How can a small helical protein hold on to a strand surface where acidic and basic residues sit side by side, with a modest nonpolar strip between them and a proline-rich loop at the edge? That is the problem posed by this histidine kinase from Actinomycetota, shown here as a sequence that may be only one of its domains.

Target sequence: MLTDRGLDAAVSGLAERCPVPVAVDIDVDPRPPGAIETAAYYVVAESLTNVGKHAGARSAAVEIHRDGPQLSIEVRDDGHGGASRTPGSGLEGLAQRVEALDGSLTIASPPGGPTIVRAELPCAS

The binder is a 63-residue minibinder, and its first version is the first baseline.

Starting design: SREERFYREVAEALGREIEKIKDEEGAEAFLRHVEENFPPKVRERNRPYIEEAERLLEELRRR

On the target, D25, E63, E74 and E120 offer negative charge, while R76 and R118 offer positive charge. T106, I107, A108 and I116 form the less polar strip, and S84, R85, S109, P110 and P111 lie in loops. The starting binder lays helix 1 along the charged strands, with R2 and R5 pairing with D25 and E63 and F6 packing nearby. Helix 2 brings H33 and N37 to the loops, and the turn after it presses F38 and P39 against the strip. The structures and the binding effects described here are all computed, so experiments may show something different.

What happens with the mutation F38->I? In the baseline, binder residue F38 sits in the loop after helix 2 and packs on target residues T106 and A108.

Prediction: the variant's predicted binding is weaker, and the baseline keeps F38. The model no longer places I38 with confidence, so no new contacts can be read. Isoleucine is nonpolar too, but it lacks the broad aromatic ring, which probably matters on this shallow strip.

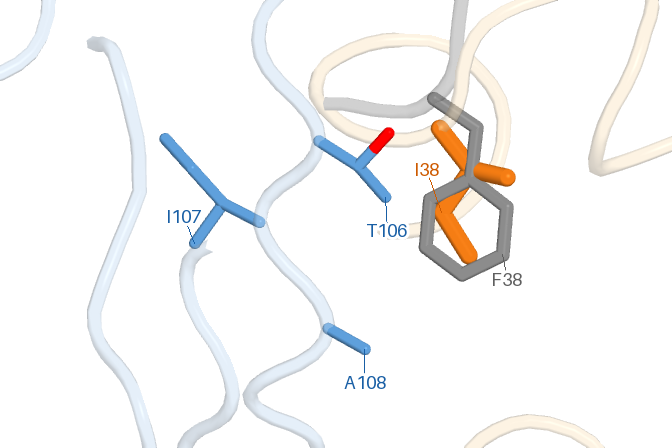
Close-up of F38->I near target residues T106, I107 and A108, with the old side chain in gray, the new one in orange and the target's residues in blue. The close-ups each come from a single predicted structure, whose polar contacts are dashed; some don't hold up in repeat predictions, and the text doesn't count them.

What does H33->Y do? H33, on helix 2 of the binder, hydrogen-bonds through its side chain to the backbone of I107 and S109 and packs on S109.

Prediction: this variant shows stronger predicted binding, so Y33 joins the baseline. Y33 keeps the hydrogen bonds to the backbone of I107 and S109, adds one to the backbone of A83, and packs on S84 instead of S109. A likely reason is that tyrosine is larger than histidine and still carries a polar group, so it can reach more of the loop.

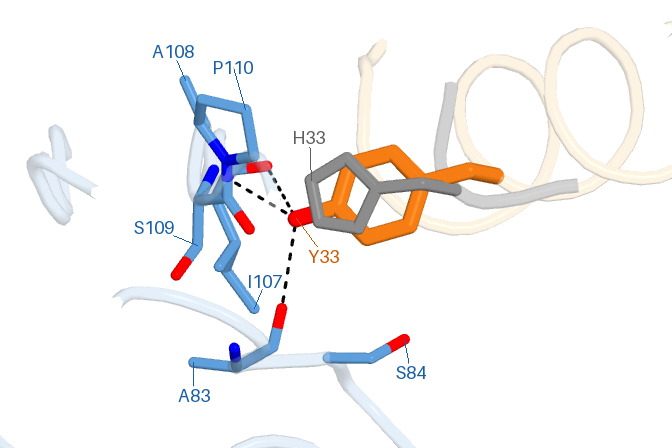
Close-up of H33->Y with target residues A83, S84, I107, A108, S109 and P110.

Does K20->R change anything? K20 lies further along helix 1, where it only just reaches P111 of the target.

Prediction: binding is predicted to stay about the same, and K20 is retained. R20 gains a side-chain hydrogen bond to the backbone of P111, yet the outcome does not move. Both residues are long and positively charged, which may be why the exchange is neutral.

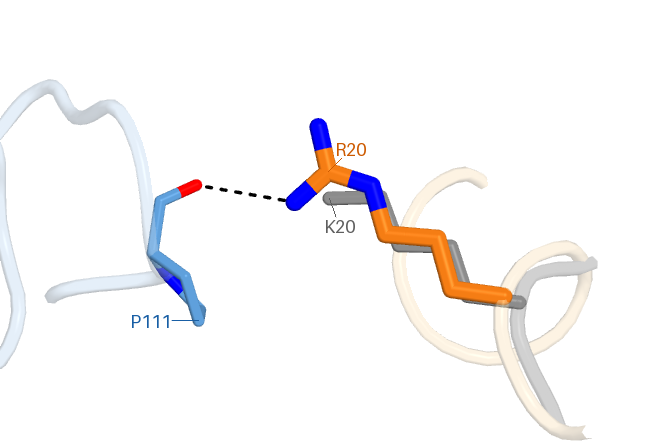
Close-up of K20->R beside target residue P111.

What if the loop phenylalanine becomes charged, F38->K? F38 still packs on T106 and A108 in the baseline.

Prediction: predicted binding is far weaker, and F38 stays. The model gives no trustworthy placement for K38. Lysine probably suits this spot badly because its charge is costly to press against a mostly nonpolar strip.

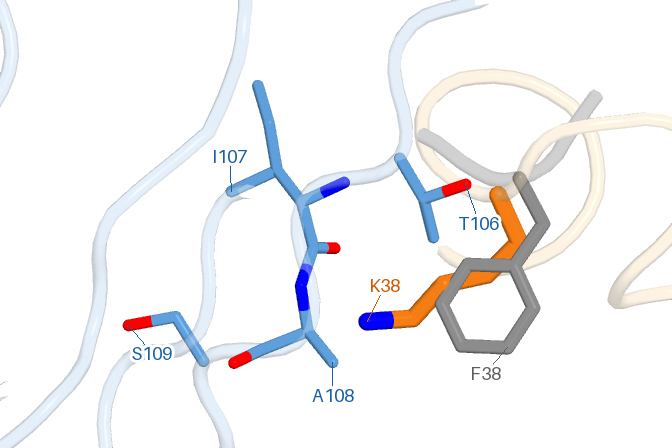
Close-up of F38->K, laid onto the earlier design's pose, with target residues T106, I107, A108 and S109.

How does the pair K20->E + F38->M fare? K20 makes only slight contact with P111, while F38 packs on T106 and A108.

Prediction: the double variant is far weaker in predicted binding, and neither mutation is kept. Neither new residue is positioned reliably. The effect cannot be divided between them, but methionine, like isoleucine and lysine, lacks the aromatic ring of F38, and that may contribute.

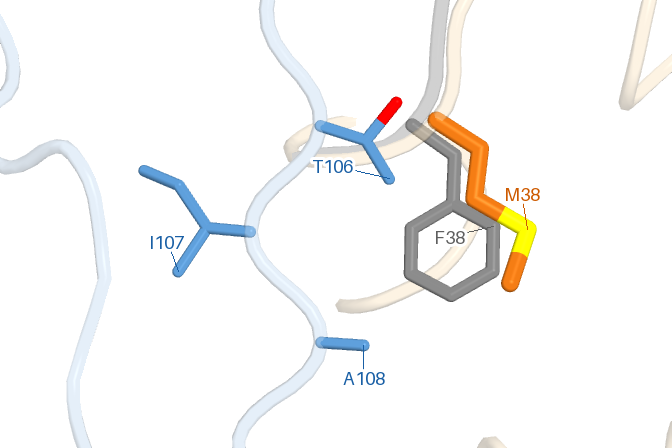
Close-up of F38->M, laid onto the earlier design's pose, with target residues T106, I107 and A108.

What follows from K41->G? K41, at the start of helix 3, forms a salt bridge with the target's E120.

Prediction: far weaker binding is predicted, so K41 remains. The variant has no dependable pose from which to read contacts. Glycine has no side chain to answer the negative charge of E120, and losing that charge pairing is a plausible cause.

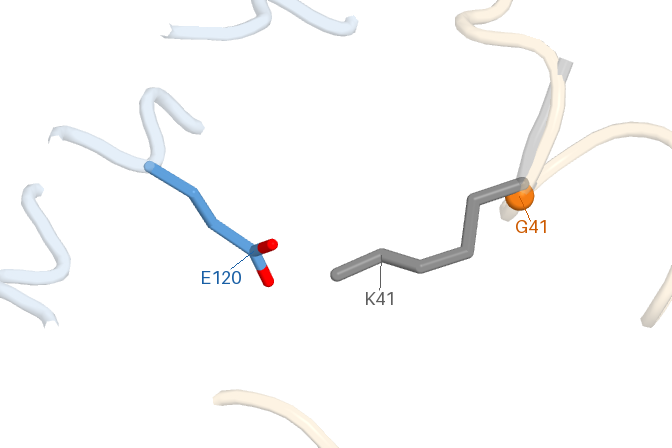
Close-up of K41->G, laid onto the earlier design's pose, with target residue E120.

And V10->S, on helix 1? V10 has only a marginal contact with A108.

Prediction: the variant comes out far weaker in predicted binding, and V10 is kept. S10 has the same marginal contact with A108, so the listed contacts do not explain the size of the loss. The mutation does replace a nonpolar side chain with a polar one, which may disturb the binder itself rather than its grip on the target.

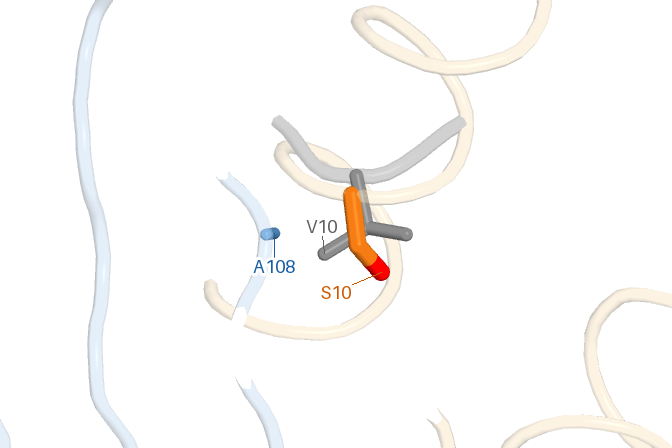
Close-up of V10->S near target residue A108.

What does the pair E36->N + P39->S bring? E36, on helix 2, comes only loosely near S84 and R85. P39, in the loop beside F38, packs on S104, L105 and T106.

Prediction: predicted binding is stronger, and both mutations enter the baseline. N36 remains a loose neighbor of S84 and R85. S39 gives up the proline's packing but hydrogen-bonds to T106 through both its backbone and its side chain. Elsewhere, Y33 now packs on S109 rather than S84 and loses its bonds to the backbone of A83 and I107, while E3 packs on R118 and E17 on P111. The new bonds to T106 are the likeliest source of the gain, since serine offers polar groups that proline lacks, but the two mutations are not separated here.

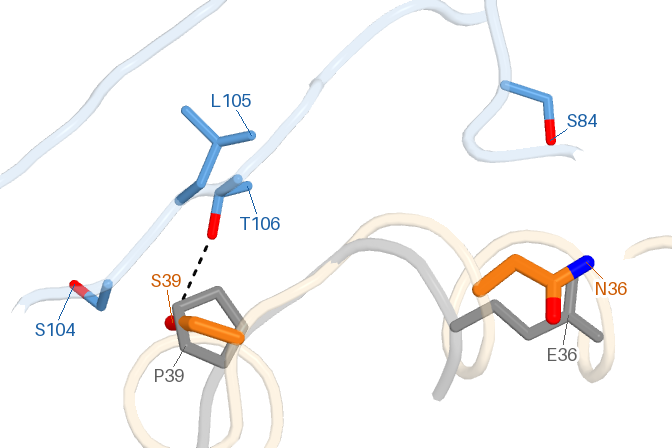
Close-up of P39->S and E36->N with target residues S84, S104, L105 and T106.

How much rests on the tyrosine of helix 2? Take Y33->A. In the current baseline, Y33 hydrogen-bonds to the backbone of S109 and packs on S109.

Prediction: the variant is far weaker in predicted binding, and Y33 stays. A33 has no lasting contact with the target. N37 now packs on S84 but loses its bond to the backbone of I107, and E17 no longer packs on P111. Alanine is probably too small to fill the space or reach the loop.

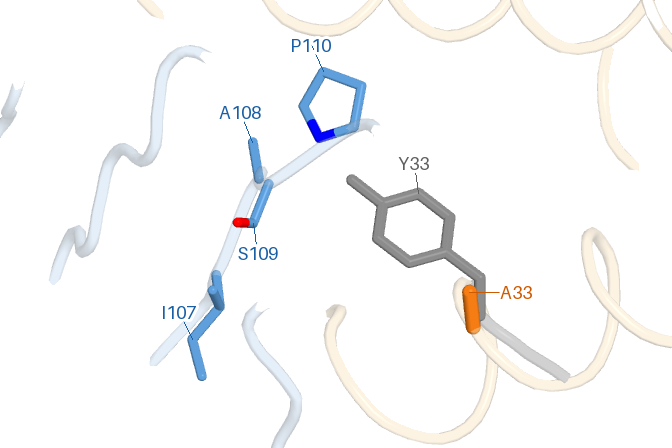
Close-up of Y33->A with target residues I107, A108, S109 and P110.

Would a bulkier nonpolar residue serve there, as in Y33->V? The residue it replaces has the same bond and packing at S109.

Prediction: predicted binding is weaker, though the loss is smaller than with alanine. Y33 is kept. V33 also finds no lasting contact, and the same changes appear at N37 and E17. Valine has more bulk than alanine, but no polar group to bond with the loop's backbone.

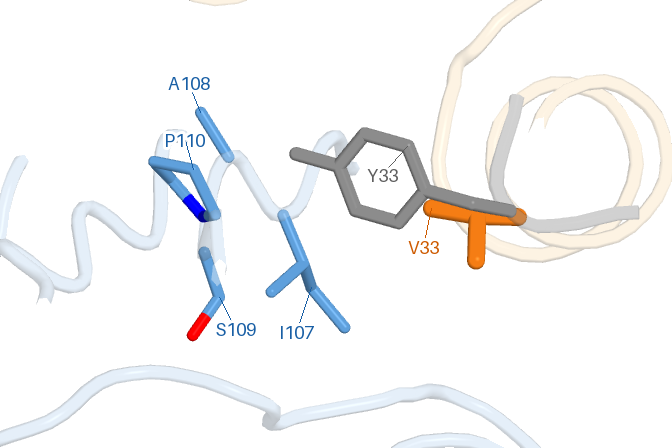
Close-up of Y33->V with target residues I107, A108, S109 and P110.

What of E3->S + F6->L, both on helix 1? E3 packs on R118 but also lies close to E120, which has the same negative charge. F6 packs on T106, I116 and R118.

Prediction: this double variant has far weaker predicted binding, and the baseline keeps E3 and F6. Neither S3 nor L6 can be located with confidence. The shares of the two mutations are unknown; the smaller, non-aromatic leucine may cover the strands less well than F6.

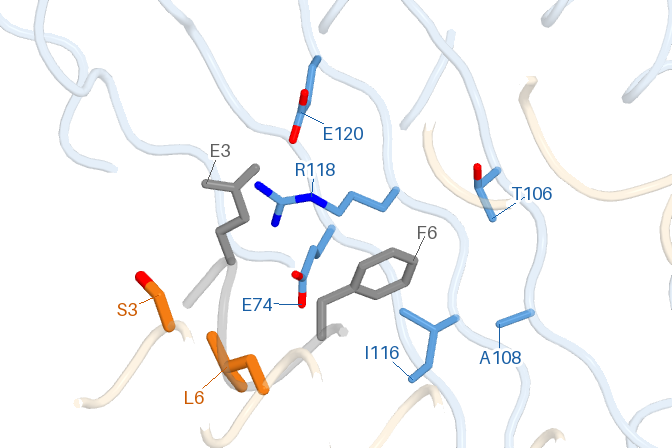
Close-up of F6->L and E3->S, laid onto the earlier design's pose, with target residues E74, T106, A108, I116, R118 and E120.

Can histidine return at position 33, as Y33->H? The baseline tyrosine bonds to the backbone of S109 and packs there, now with N36 and S39 also present.

Prediction: binding is predicted to be far weaker, and Y33 is retained. H33 comes near A83, S84, I107, A108 and S109 without engaging any of them firmly. N37 loses its bonds to the backbone of A83 and I107, and E3 its packing on R118. Histidine is aromatic and polar but smaller than tyrosine, so its shorter reach is a reasonable explanation.

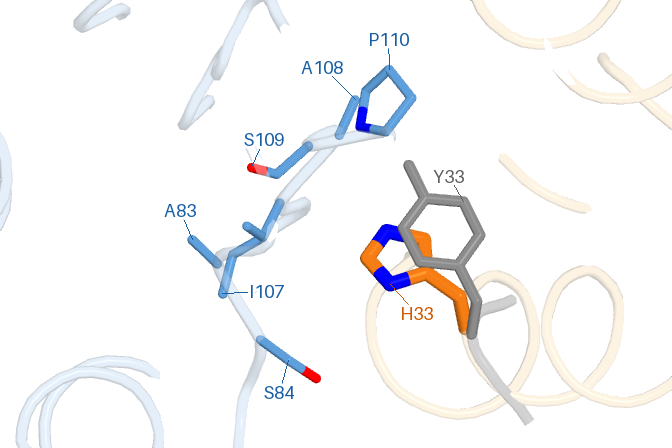
Close-up of Y33->H with target residues A83, S84, I107, A108, S109 and P110.

What about E17->D + F38->Y? E17, on helix 1, packs on P110 and P111, and F38 currently packs on T106.

Prediction: the pair gives far weaker predicted binding, and neither mutation is adopted. The model is not confident where D17 or Y38 lies. Tyrosine keeps the ring but adds a polar hydroxyl, which may be unwelcome against the strip; the shorter D17 could equally be responsible.

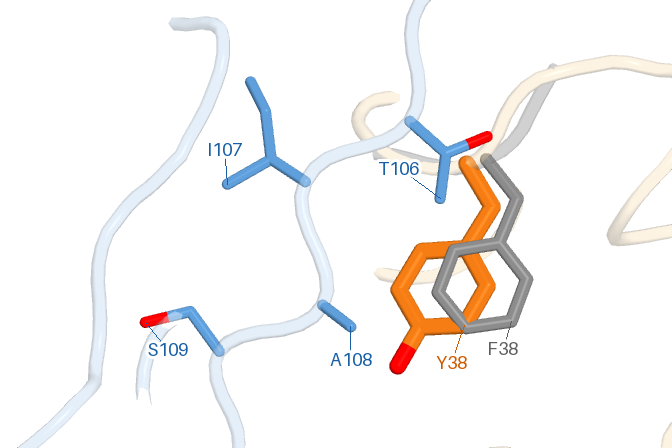
Close-up of F38->Y, laid onto the earlier design's pose, with target residues T106, I107, A108 and S109.

What does E17->K show by itself? The baseline residue packs on P110 and P111.

Prediction: this variant, too, is far weaker in predicted binding, and E17 stays. K17 has no reliable placement. The mutation reverses the charge, which may be the cause, but E17 has no salt bridge with the target, so the contacts leave the reason open.

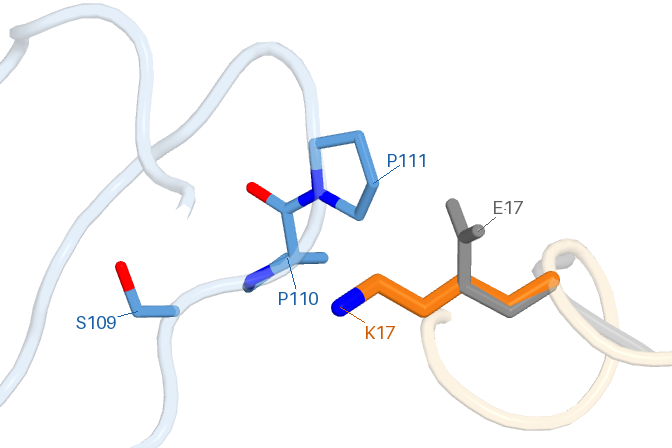
Close-up of E17->K, laid onto the earlier design's pose, with target residues S109, P110 and P111.

Next comes A13->M. A13 faces the loop from helix 1 and packs on P110.

Prediction: predicted binding is stronger, and M13 is carried forward. M13 packs on P110, P114 and I116. Y33 regains its bonds to the backbone of A83 and I107 and packs on S84 again, while giving up its packing on S109. E17 loses P111, and N37 its bond to the backbone of A83. The longer nonpolar side chain probably covers more of the target's nonpolar surface than alanine can.

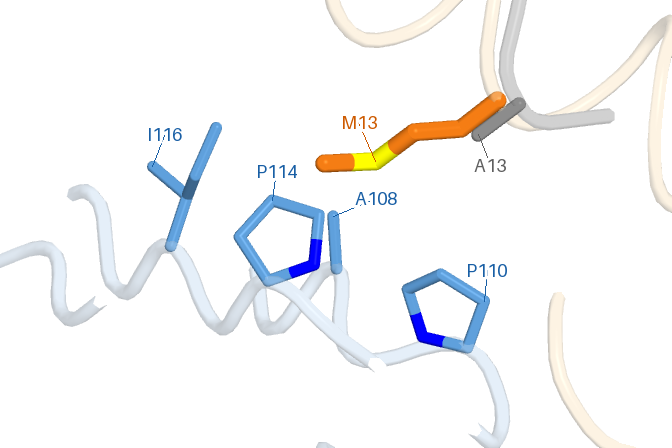
Close-up of A13->M with target residues A108, P110, P114 and I116.

How does R2->K + Y33->R compare? R2 forms salt bridges with D25 and E63, and hydrogen-bonds to and packs on H65. Y33 bonds to the backbone of A83, I107 and S109 and packs on S84.

Prediction: the combined variant has weaker predicted binding, so R2 and Y33 remain. K2 preserves both salt bridges and packs on E63 and H65, but loses the hydrogen bond to H65. R33 packs only on P111. N37 regains its bond to the backbone of A83, and F38 loses A108. The lost tyrosine bonds are a likely contributor, though the two mutations are not tested apart.

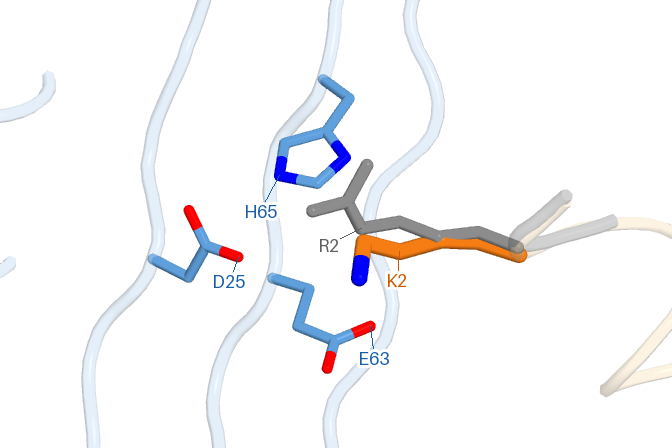
Close-up of R2->K with target residues D25, E63 and H65.

Finally for helix 2, what does N36->E do? N36 has just a faint contact with R85.

Prediction: predicted binding is essentially unchanged, and the baseline keeps N36. E36 has the same faint contact with R85. Position 36 therefore seems to matter little here, which suggests that P39->S supplied most of the earlier paired gain, although A13->M has joined the design since then.

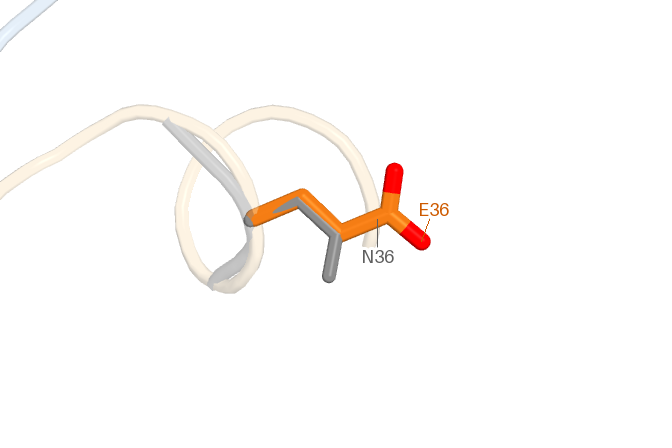
Close-up of N36->E, where no target residue is close enough to be drawn.

The overall best design is therefore the baseline carrying H33->Y, E36->N, P39->S and A13->M. Its predicted binding is far stronger than that of the starting design, and its modelled interface is confident.

Final design: SREERFYREVAEMLGREIEKIKDEEGAEAFLRYVENNFSPKVRERNRPYIEEAERLLEELRRR

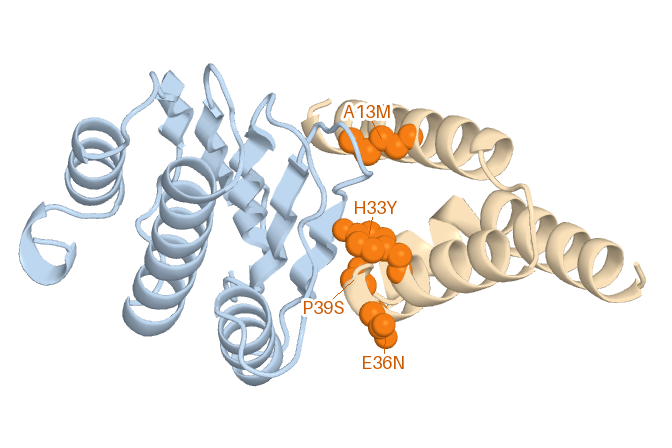
The whole final complex, with the target in pale blue, the binder in pale orange and the side chains that differ from the start as orange spheres.

What does this target want from a binder? At position 33, the predictions favor tyrosine, whose size and polar group together serve the loop around A83, S84, I107 and S109. Alanine, valine and histidine all fall short, as does arginine when paired with R2->K. At position 38 they favor phenylalanine against T106 and A108. Isoleucine and lysine fail there alone; methionine and tyrosine fail only in company, so their own effects are less certain.

Position 13 rewards a long nonpolar side chain that covers P110, P114 and I116. Position 39 appears to suit a small polar residue that bonds to T106, with some doubt because it changed together with position 36.

Charge needs matching. A positive residue at 41 faces E120, and positive residues at 2 and 5 face D25, E63 and E74. Position 17 is best left as glutamate, although the contacts do not say why. F6 looks worth keeping, but it was tested only alongside E3. The predictions advise against putting charge on the nonpolar strip, trimming the side chain at 33, or making V10 polar, even though V10 hardly meets the target. Positions 20 and 36 look more tolerant: lysine and arginine are interchangeable at 20, as are asparagine and glutamate at 36.